# Fitting a helical minibinder to a DUF2642 protein

Greasy side chains on an open protein surface pose a chemical problem: a partner has to cover them closely while also accommodating the charged and polar groups around them. This site presents tryptophan, leucine and methionine, mostly on β-strands, among acidic and basic neighbors. The target is a DUF2642 domain-containing protein from an Armatimonadota bacterium, and the binder is a 93-residue, three-helix design.

Target sequence, possibly one domain of the protein: MLQGTDLIGRRVMVWSRSGSTEHRDEGVLRALAPQWVIIENDKGELMMFPTVAVRLVKVFPASEGEGR

Starting binder: SNHNNAKMSAAAAKKLIQMLNDFASTEDIAEAIKLLRKIIKILEKFLKELEKSGEKSKKGKRMASNLKEMIKMLKQQLKELEEEQKEEEKAAQ

Backbone model:
Amino acid sequence: MLQGTDLIGRRVMVWSRSGSTEHRDEGVLRALAPQWVIIENDKGELMMFPTVAVRLVKVFPASEGEGR
Amino acid sequence: SNHNNAKMSAAAAKKLIQMLNDFASTEDIAEAIKLLRKIIKILEKFLKELEKSGEKSKKGKRMASNLKEMIKMLKQQLKELEEEQKEEEKAAQ
């Protein structure tokens, strides 16, 4: 019954470019807008990505039985 | 405690995220400008702290670089909003 359609709070993987290198960062999606993607990693650090640097955001399946 | 750390506290991070989401949803240009100024100030403080303790590592340097680009984009957006506000005030004369 609880809706799981809100991407905020979902676990994601972000592929981003820094210079000539591509990086992968995993965390919980905290903010999403046309100009930024912001995640919180397992260390509690906010990682902020300008959208122009992001190639791909993969959204992992929602956890069973937990909306948030 | 994070008094001497580059890491943003959990409370500060939560407040920042709320302000970003509020900014994204506001339709009032004056409120958007107020929020954006506060957001930029917080991000600049965080960037300073990150550069002091995290810049030496590759991850810390990458986070600082991304944050610099985000602040640059937000400052440009602030300038555009301030100009739009002035144009609206002139049109209302």

All structures and effects on binding described here come from computation, not experiment. Changes are always in the binder, and each variant is compared with the current lead, initially the starting design.

## Helix 3 and the polar rim

R62V replaces an arginine that lies against the target's Ser18 and His23 and forms a salt bridge with its Asp25. Predicted affinity is lower. Valine still touches the serine and histidine but cannot pair with the aspartate, the likely cost. The binder's Lys59 also loses its contacts with target Glu45 and Met47.

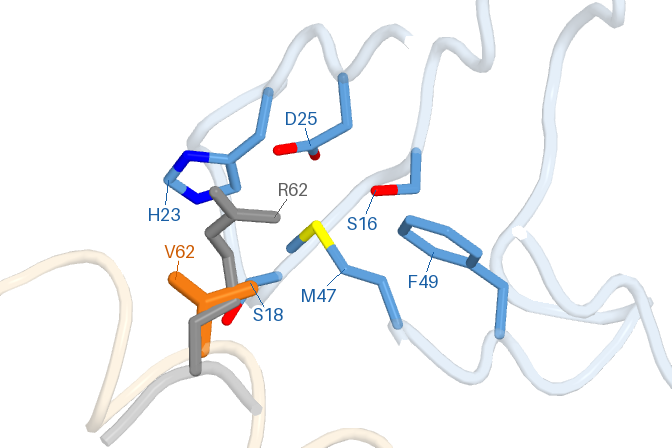
R62V near target Ser18, His23 and Asp25, with the old side chain in gray, the new one in orange and target residues in blue. In every panel, a dashed line is a polar contact in that particular model; a bond that most other predictions lack is treated as absent in the text.

M63L+N66L+M70L alters three residues along helix 3: Met63 rests on target Met47, Asn66 on target Pro50, and Met70 on target Trp36 and Met48. Predicted affinity is about the same, so the lead stays. Leu63 keeps its partner, Leu66 adds target Phe49, and Leu70 trades Met48 for Pro50. The stretch seems to accept leucines, though gains and losses could be canceling.

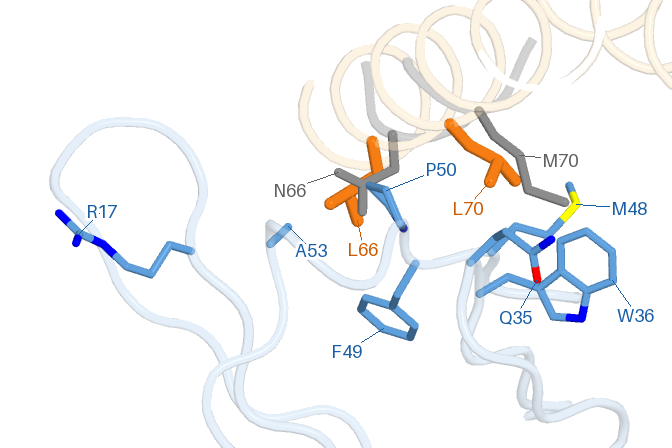
N66L and M70L beside target Trp36, Met48, Phe49 and Pro50.

K59L removes a lysine that pairs with target Glu45 and touches Met47, but also sits near the target's positively charged Lys43. Predicted affinity hardly moves, and the change is not kept. Leucine only grazes the target, while the binder's Arg62 gains a hydrogen bond to target His23. Losing an attraction and a repulsion together may come out even.

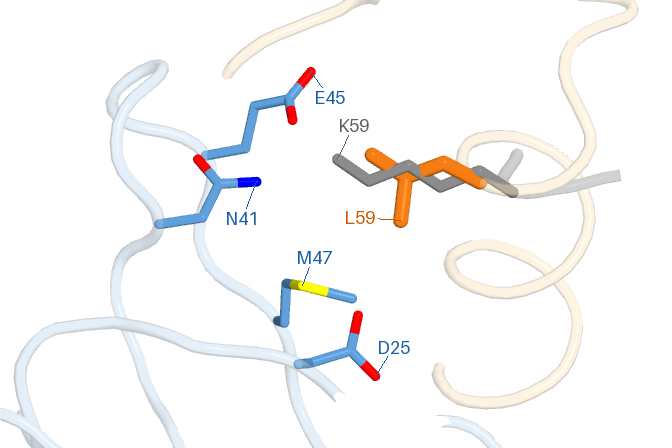
K59L with target Asn41, Glu45 and Met47.

## Helix 1 across the strands

N21I changes an asparagine that just brushes target Arg30 and Ala31. The variant has lower predicted affinity. It cannot be placed on the target with confidence, so there are no reliable new contacts to explain why. A polar side chain may simply suit this edge better.

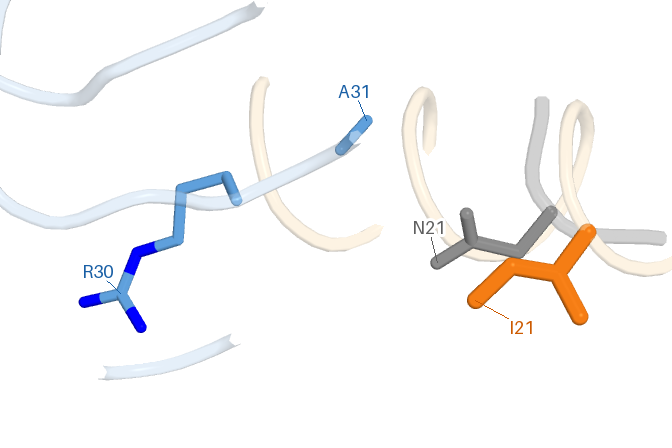
N21I near target Arg30 and Ala31, with the variant laid onto the earlier design's pose.

L20M swaps a leucine that leans on target Trp36. Predicted affinity is much higher, and this variant becomes the current lead. Methionine keeps the tryptophan contact and extends to target Ile38. Elsewhere, the binder's Ile39 now meets Trp36, and its Met70 reaches target Phe49 and Pro50. A longer, unbranched side chain probably fills the space beside the ring and lets its neighbors settle closer.

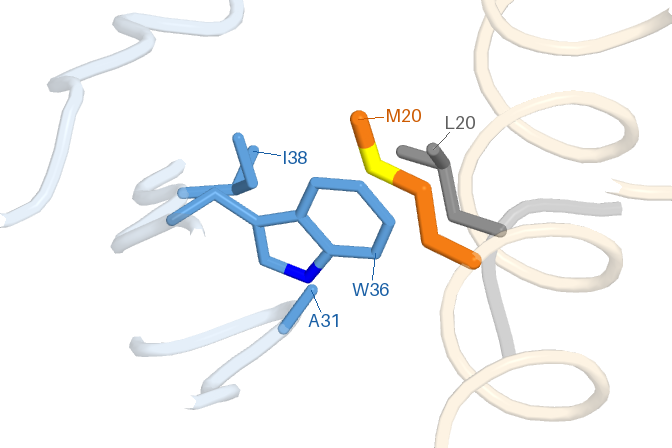
L20M among target Ala31, Trp36 and Ile38.

One turn back along the helix, L16I alters a leucine in contact with target Met48. This time predicted affinity is lower. Isoleucine loses Met48 and only skims target Leu46. The two side chains are isomers, but isoleucine branches closer to the backbone, which likely puts its bulk where it cannot cover the methionine.

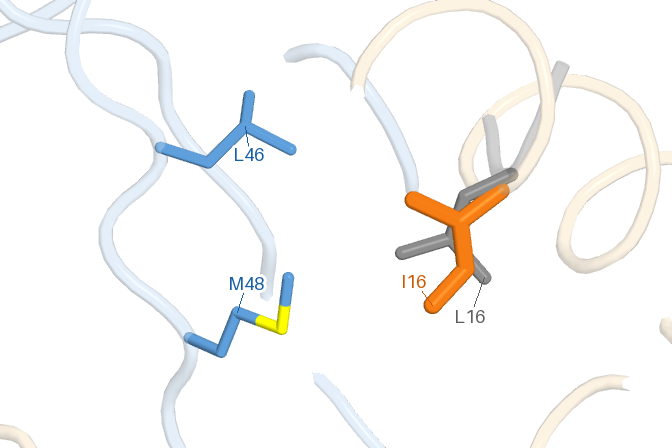
L16I next to target Leu46 and Met48.

## The target's Ser18, His23 and Asp25

R62N puts a neutral amide in place of the arginine that spans target Ser18, His23 and Asp25. The result is a much lower predicted affinity. Asparagine hydrogen-bonds to Ser18 and touches His23, but the Asp25 salt bridge is gone, as is the one between binder Lys59 and target Glu45. The new hydrogen bond apparently cannot replace a long, charged side chain.

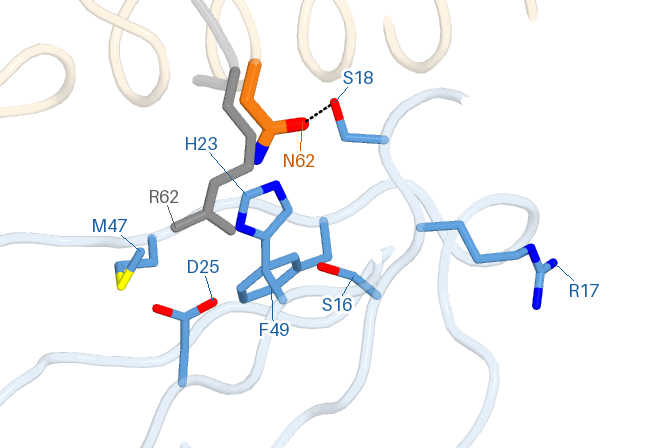
R62N facing target Ser18, His23 and Asp25.

R62E reverses the charge of that same arginine, the partner of target Asp25. Again, predicted affinity is much lower. Glutamate hydrogen-bonds to target His23 but brings negative charge near the aspartate, and the binder's Lys59 once more lets go of target Glu45. Since K59L gives up that second salt bridge with little effect, the missing Asp25 pairing is the likelier cause for valine, asparagine and glutamate alike.

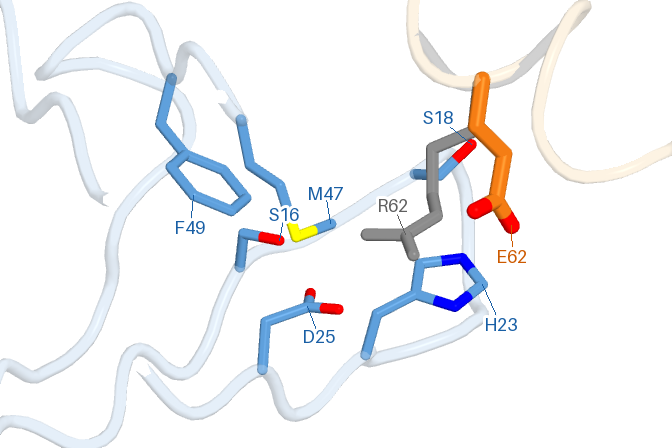
R62E facing target Ser18, His23 and Asp25.

## The binder's N-terminal loop

A6L enlarges a loop alanine that makes no lasting contact with the target. Predicted affinity is higher, and the change joins L20M in the current lead. Leucine lies against target Glu45, whose side chain has a nonpolar stem beneath its charged tip. Binder Lys7 also meets target Gly44, while binder Lys59 and Met63 touch target Met47. The added contact may steady the loop and this end of the interface.

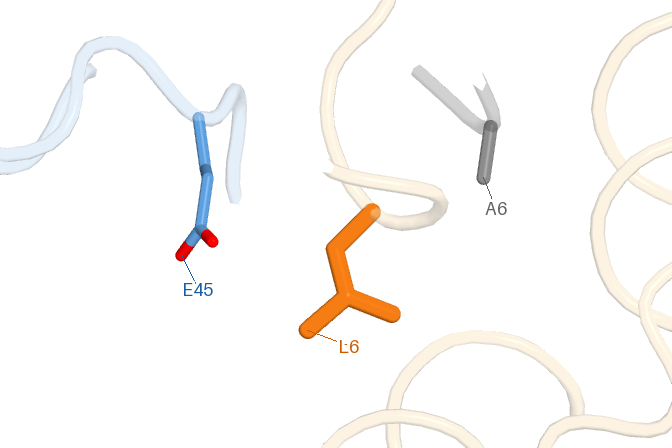
A6L beside target Glu45, with the old binder laid onto the new pose.

## Around the target's Pro50, Leu46 and Trp36

E69K flips the charge of a glutamate resting against target Pro50 and Val52. Predicted affinity comes out lower. Lysine keeps the proline contact but loses the valine. No salt bridge is broken, so the cause is uncertain: it could be the poorer fit, or a positive charge in the neighborhood of target Arg17.

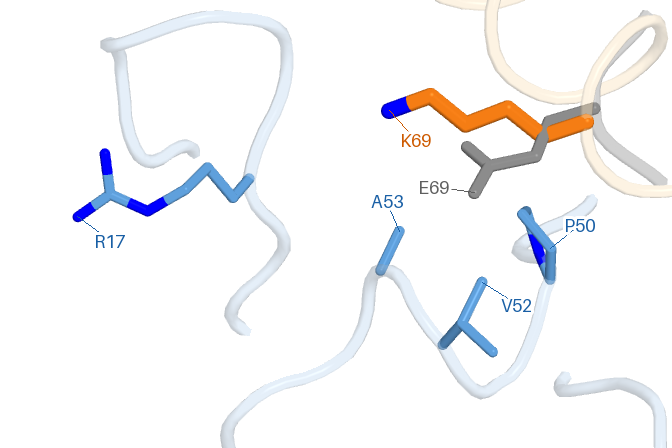
E69K with target Arg17, Pro50 and Val52.

M70R replaces a methionine surrounded by the target's Trp36, Met48, Phe49 and Pro50. Predicted affinity is far lower, and no dependable bound structure emerges. The earlier structure suggests a reason: arginine would have to shed water from its charged group in a nonpolar hollow with no acid to receive it.

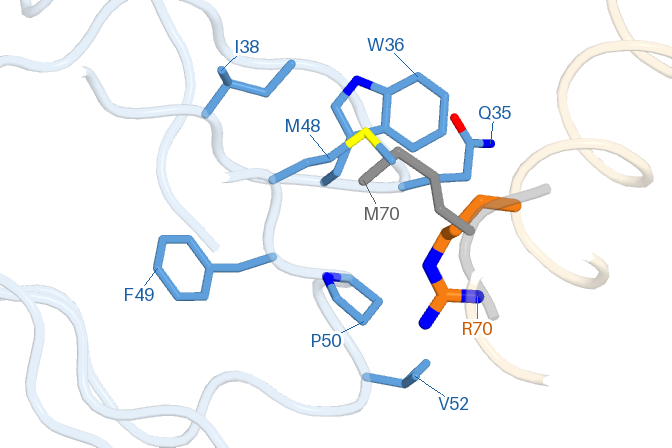
M70R among target Trp36, Met48, Phe49 and Pro50.

A13L adds bulk to an alanine that sits against target Leu46. The variant's predicted affinity is much lower. Leucine still touches Leu46, but binder Leu16 comes away from target Met48, and binder Lys7 from target Gly44. The larger side chain probably acts as a wedge. Unlike loop position 6, this helical position already meets the target with only a methyl group.

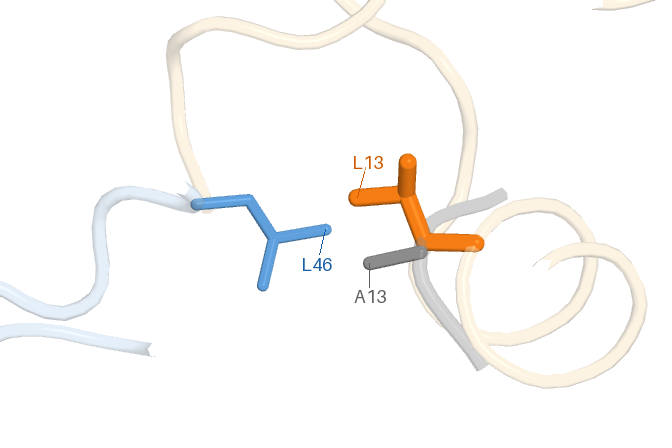
A13L against target Leu46.

L74Q puts a polar side chain where leucine lies against target Gln35 and Trp36. Predicted affinity ends up much lower. Glutamine touches the same residues, so the contacts alone do not explain the loss. A plausible inference is that an amide, which gives up favorable contact with water when buried, covers the tryptophan ring less well than a hydrocarbon.

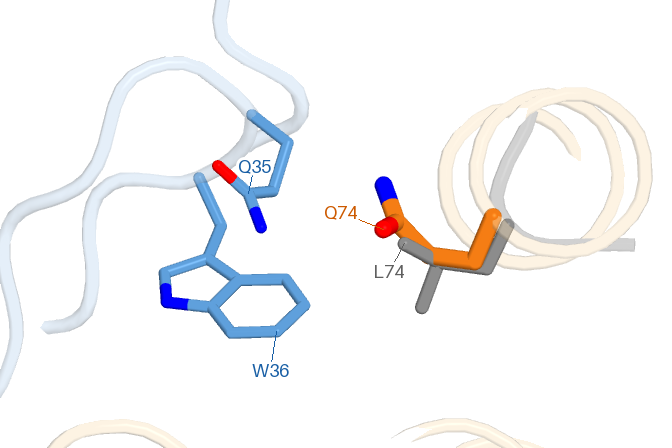
L74Q beside target Gln35 and Trp36.

A24G strips the methyl group from an alanine in glancing contact with target Ala33. Small as the change is, predicted affinity is far lower. Glycine makes no persistent contact, and binder Ile17 loses target Leu46, although a few contacts form elsewhere. Glycine's flexibility may loosen helix 1, which would matter more than the faint contact lost.

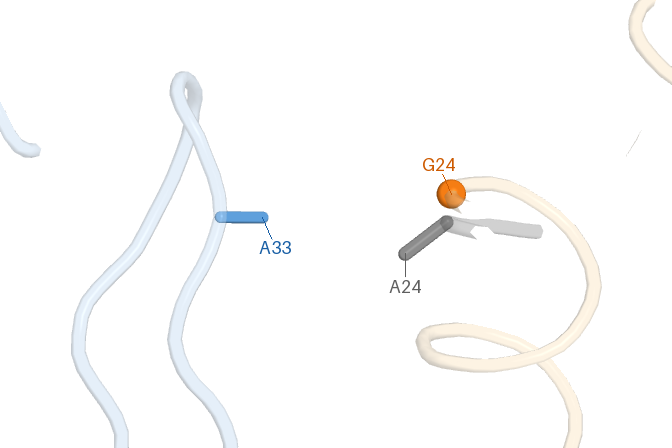
A24G opposite target Ala33.

## The loop and helices together

L6D+M8Y+E69D changes the leucine on target Glu45, a methionine that grazes target Met48, and the glutamate on target Pro50 and Val52. Together they give a lower predicted affinity. Asp6 and Tyr8 hold no regular contact, the shorter Asp69 scarcely reaches Pro50, and binder Leu43 loses target Met48. Undoing the Leu6 contact and retreating from Val52 both fit earlier results, but their shares cannot be separated.

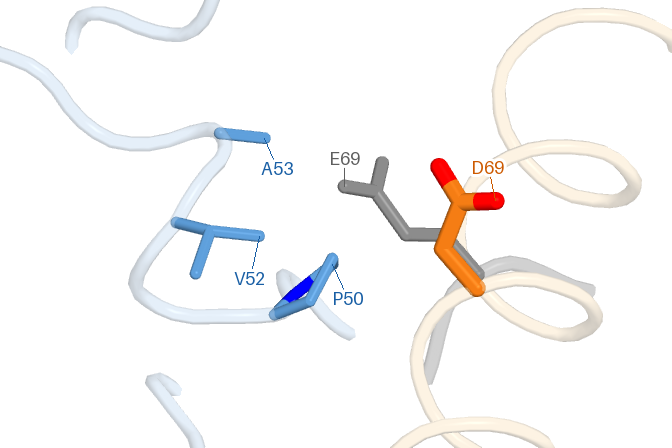
E69D with target Pro50, Val52 and Ala53.

A12T+M70L+Q77K involves an alanine with no regular target contact, the methionine amid target Trp36, Met48, Phe49 and Pro50, and a glutamine hydrogen-bonded to target Gln35. Predicted affinity is higher, and all three changes enter the current lead. Thr12 stays off the target, Leu70 touches Trp36 and Pro50, and Lys77 only brushes Gln35. Binder Met73 gains target Pro50, while binder Ile17 loses target Ile38. These contacts do not explain the gain, and no single change can take credit. M70L also appears in the earlier, neutral leucine trio, so leucine at least seems acceptable here.

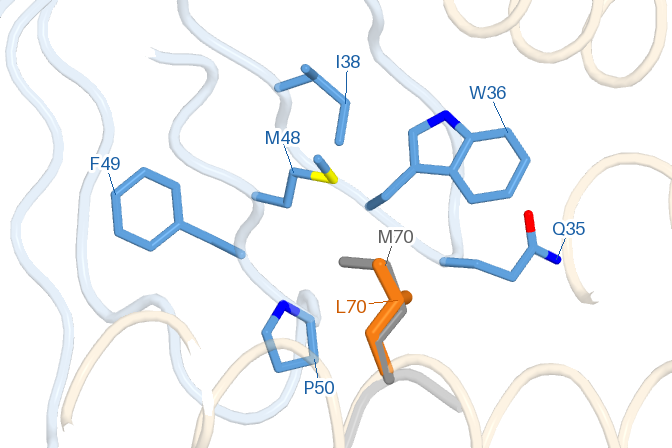
M70L among target Trp36, Met48, Phe49 and Pro50.

I17D+I39V+M73Y reaches into every helix. Ile17 lies on target Arg30 and Leu46, Ile39 on target Trp36, and Met73 on target Pro50 and Val52. Predicted affinity is much lower, and the binder's placement becomes too uncertain to read. An acid beside Leu46, less cover for Trp36, or a bulky ring near Pro50 could each contribute.

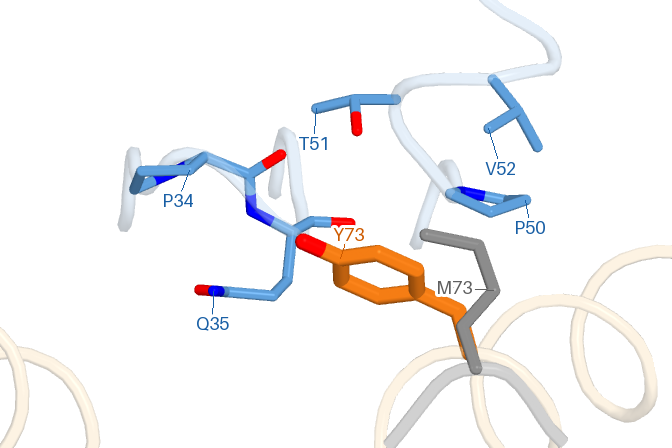
M73Y near target Pro50 and Val52, with the variant laid onto the earlier design's pose.

N4A+N21H+M73A changes three peripheral residues. Asn4 hydrogen-bonds to target Glu45, Asn21 now hydrogen-bonds to the backbone of target Arg30 and touches Ala31, and Met73 meets target Pro50 and Val52. Predicted affinity is essentially unchanged, and the lead stands. Both alanines fall out of contact, while His21 preserves the backbone hydrogen bond, something an isoleucine side chain cannot do. Binder Ala13 and Ile17 also lose target Leu46, and binder Asn66 loses target Pro50. The lost contacts may be individually minor, though compensation among the changes is possible.

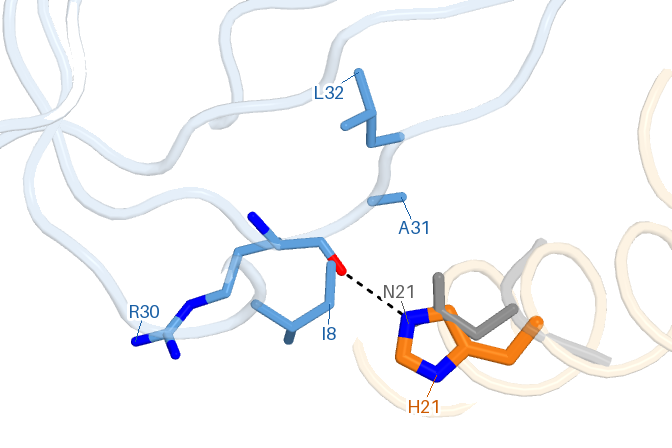
N21H beside target Arg30 and Ala31.

## The assembled interface

The best design overall carries A6L+A12T+L20M+M70L+Q77K. Its interface is modelled with confidence, and its predicted affinity is much higher than that of the starting binder.

Final binder: SNHNNLKMSAATAKKLIQMMNDFASTEDIAEAIKLLRKIIKILEKFLKELEKSGEKSKKGKRMASNLKELIKMLKQKLKELEEEQKEEEKAAQ

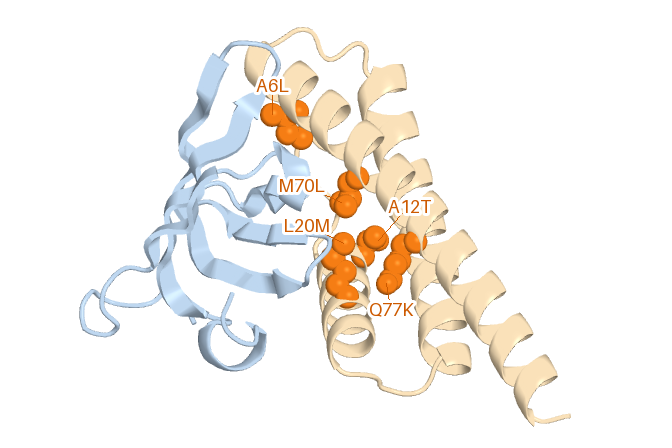
The final complex, with the target in pale blue, the binder in pale orange and side chains that differ from the start as orange spheres.

The predictions favor close nonpolar cover for the target's Trp36, Ile38, Leu46, Met48 and Pro50. On the binder, that means methionine at 20, leucine at 16 and 74, and leucine or methionine at 70. Ile17, Phe23, Ile39, Leu43 and Phe46 complete this face, although none is tested alone. Shape matters alongside greasiness: position 13 favors alanine over leucine, and position 24 favors alanine over glycine.

At the rim, the predictions favor arginine at 62 to pair with target Asp25, leucine at 6 against target Glu45, glutamate at 69, and probably a side chain able to hydrogen-bond at 21. Position 59 tolerates losing its charge, and positions 4, 63, 66 and 73 appear flexible, on the weaker evidence of combined changes. What the predictions warn against is charged or polar groups at 70 and 74, extra bulk at 13, branching near the backbone at 16, glycine at 24, and giving up the arginine that reaches target Asp25.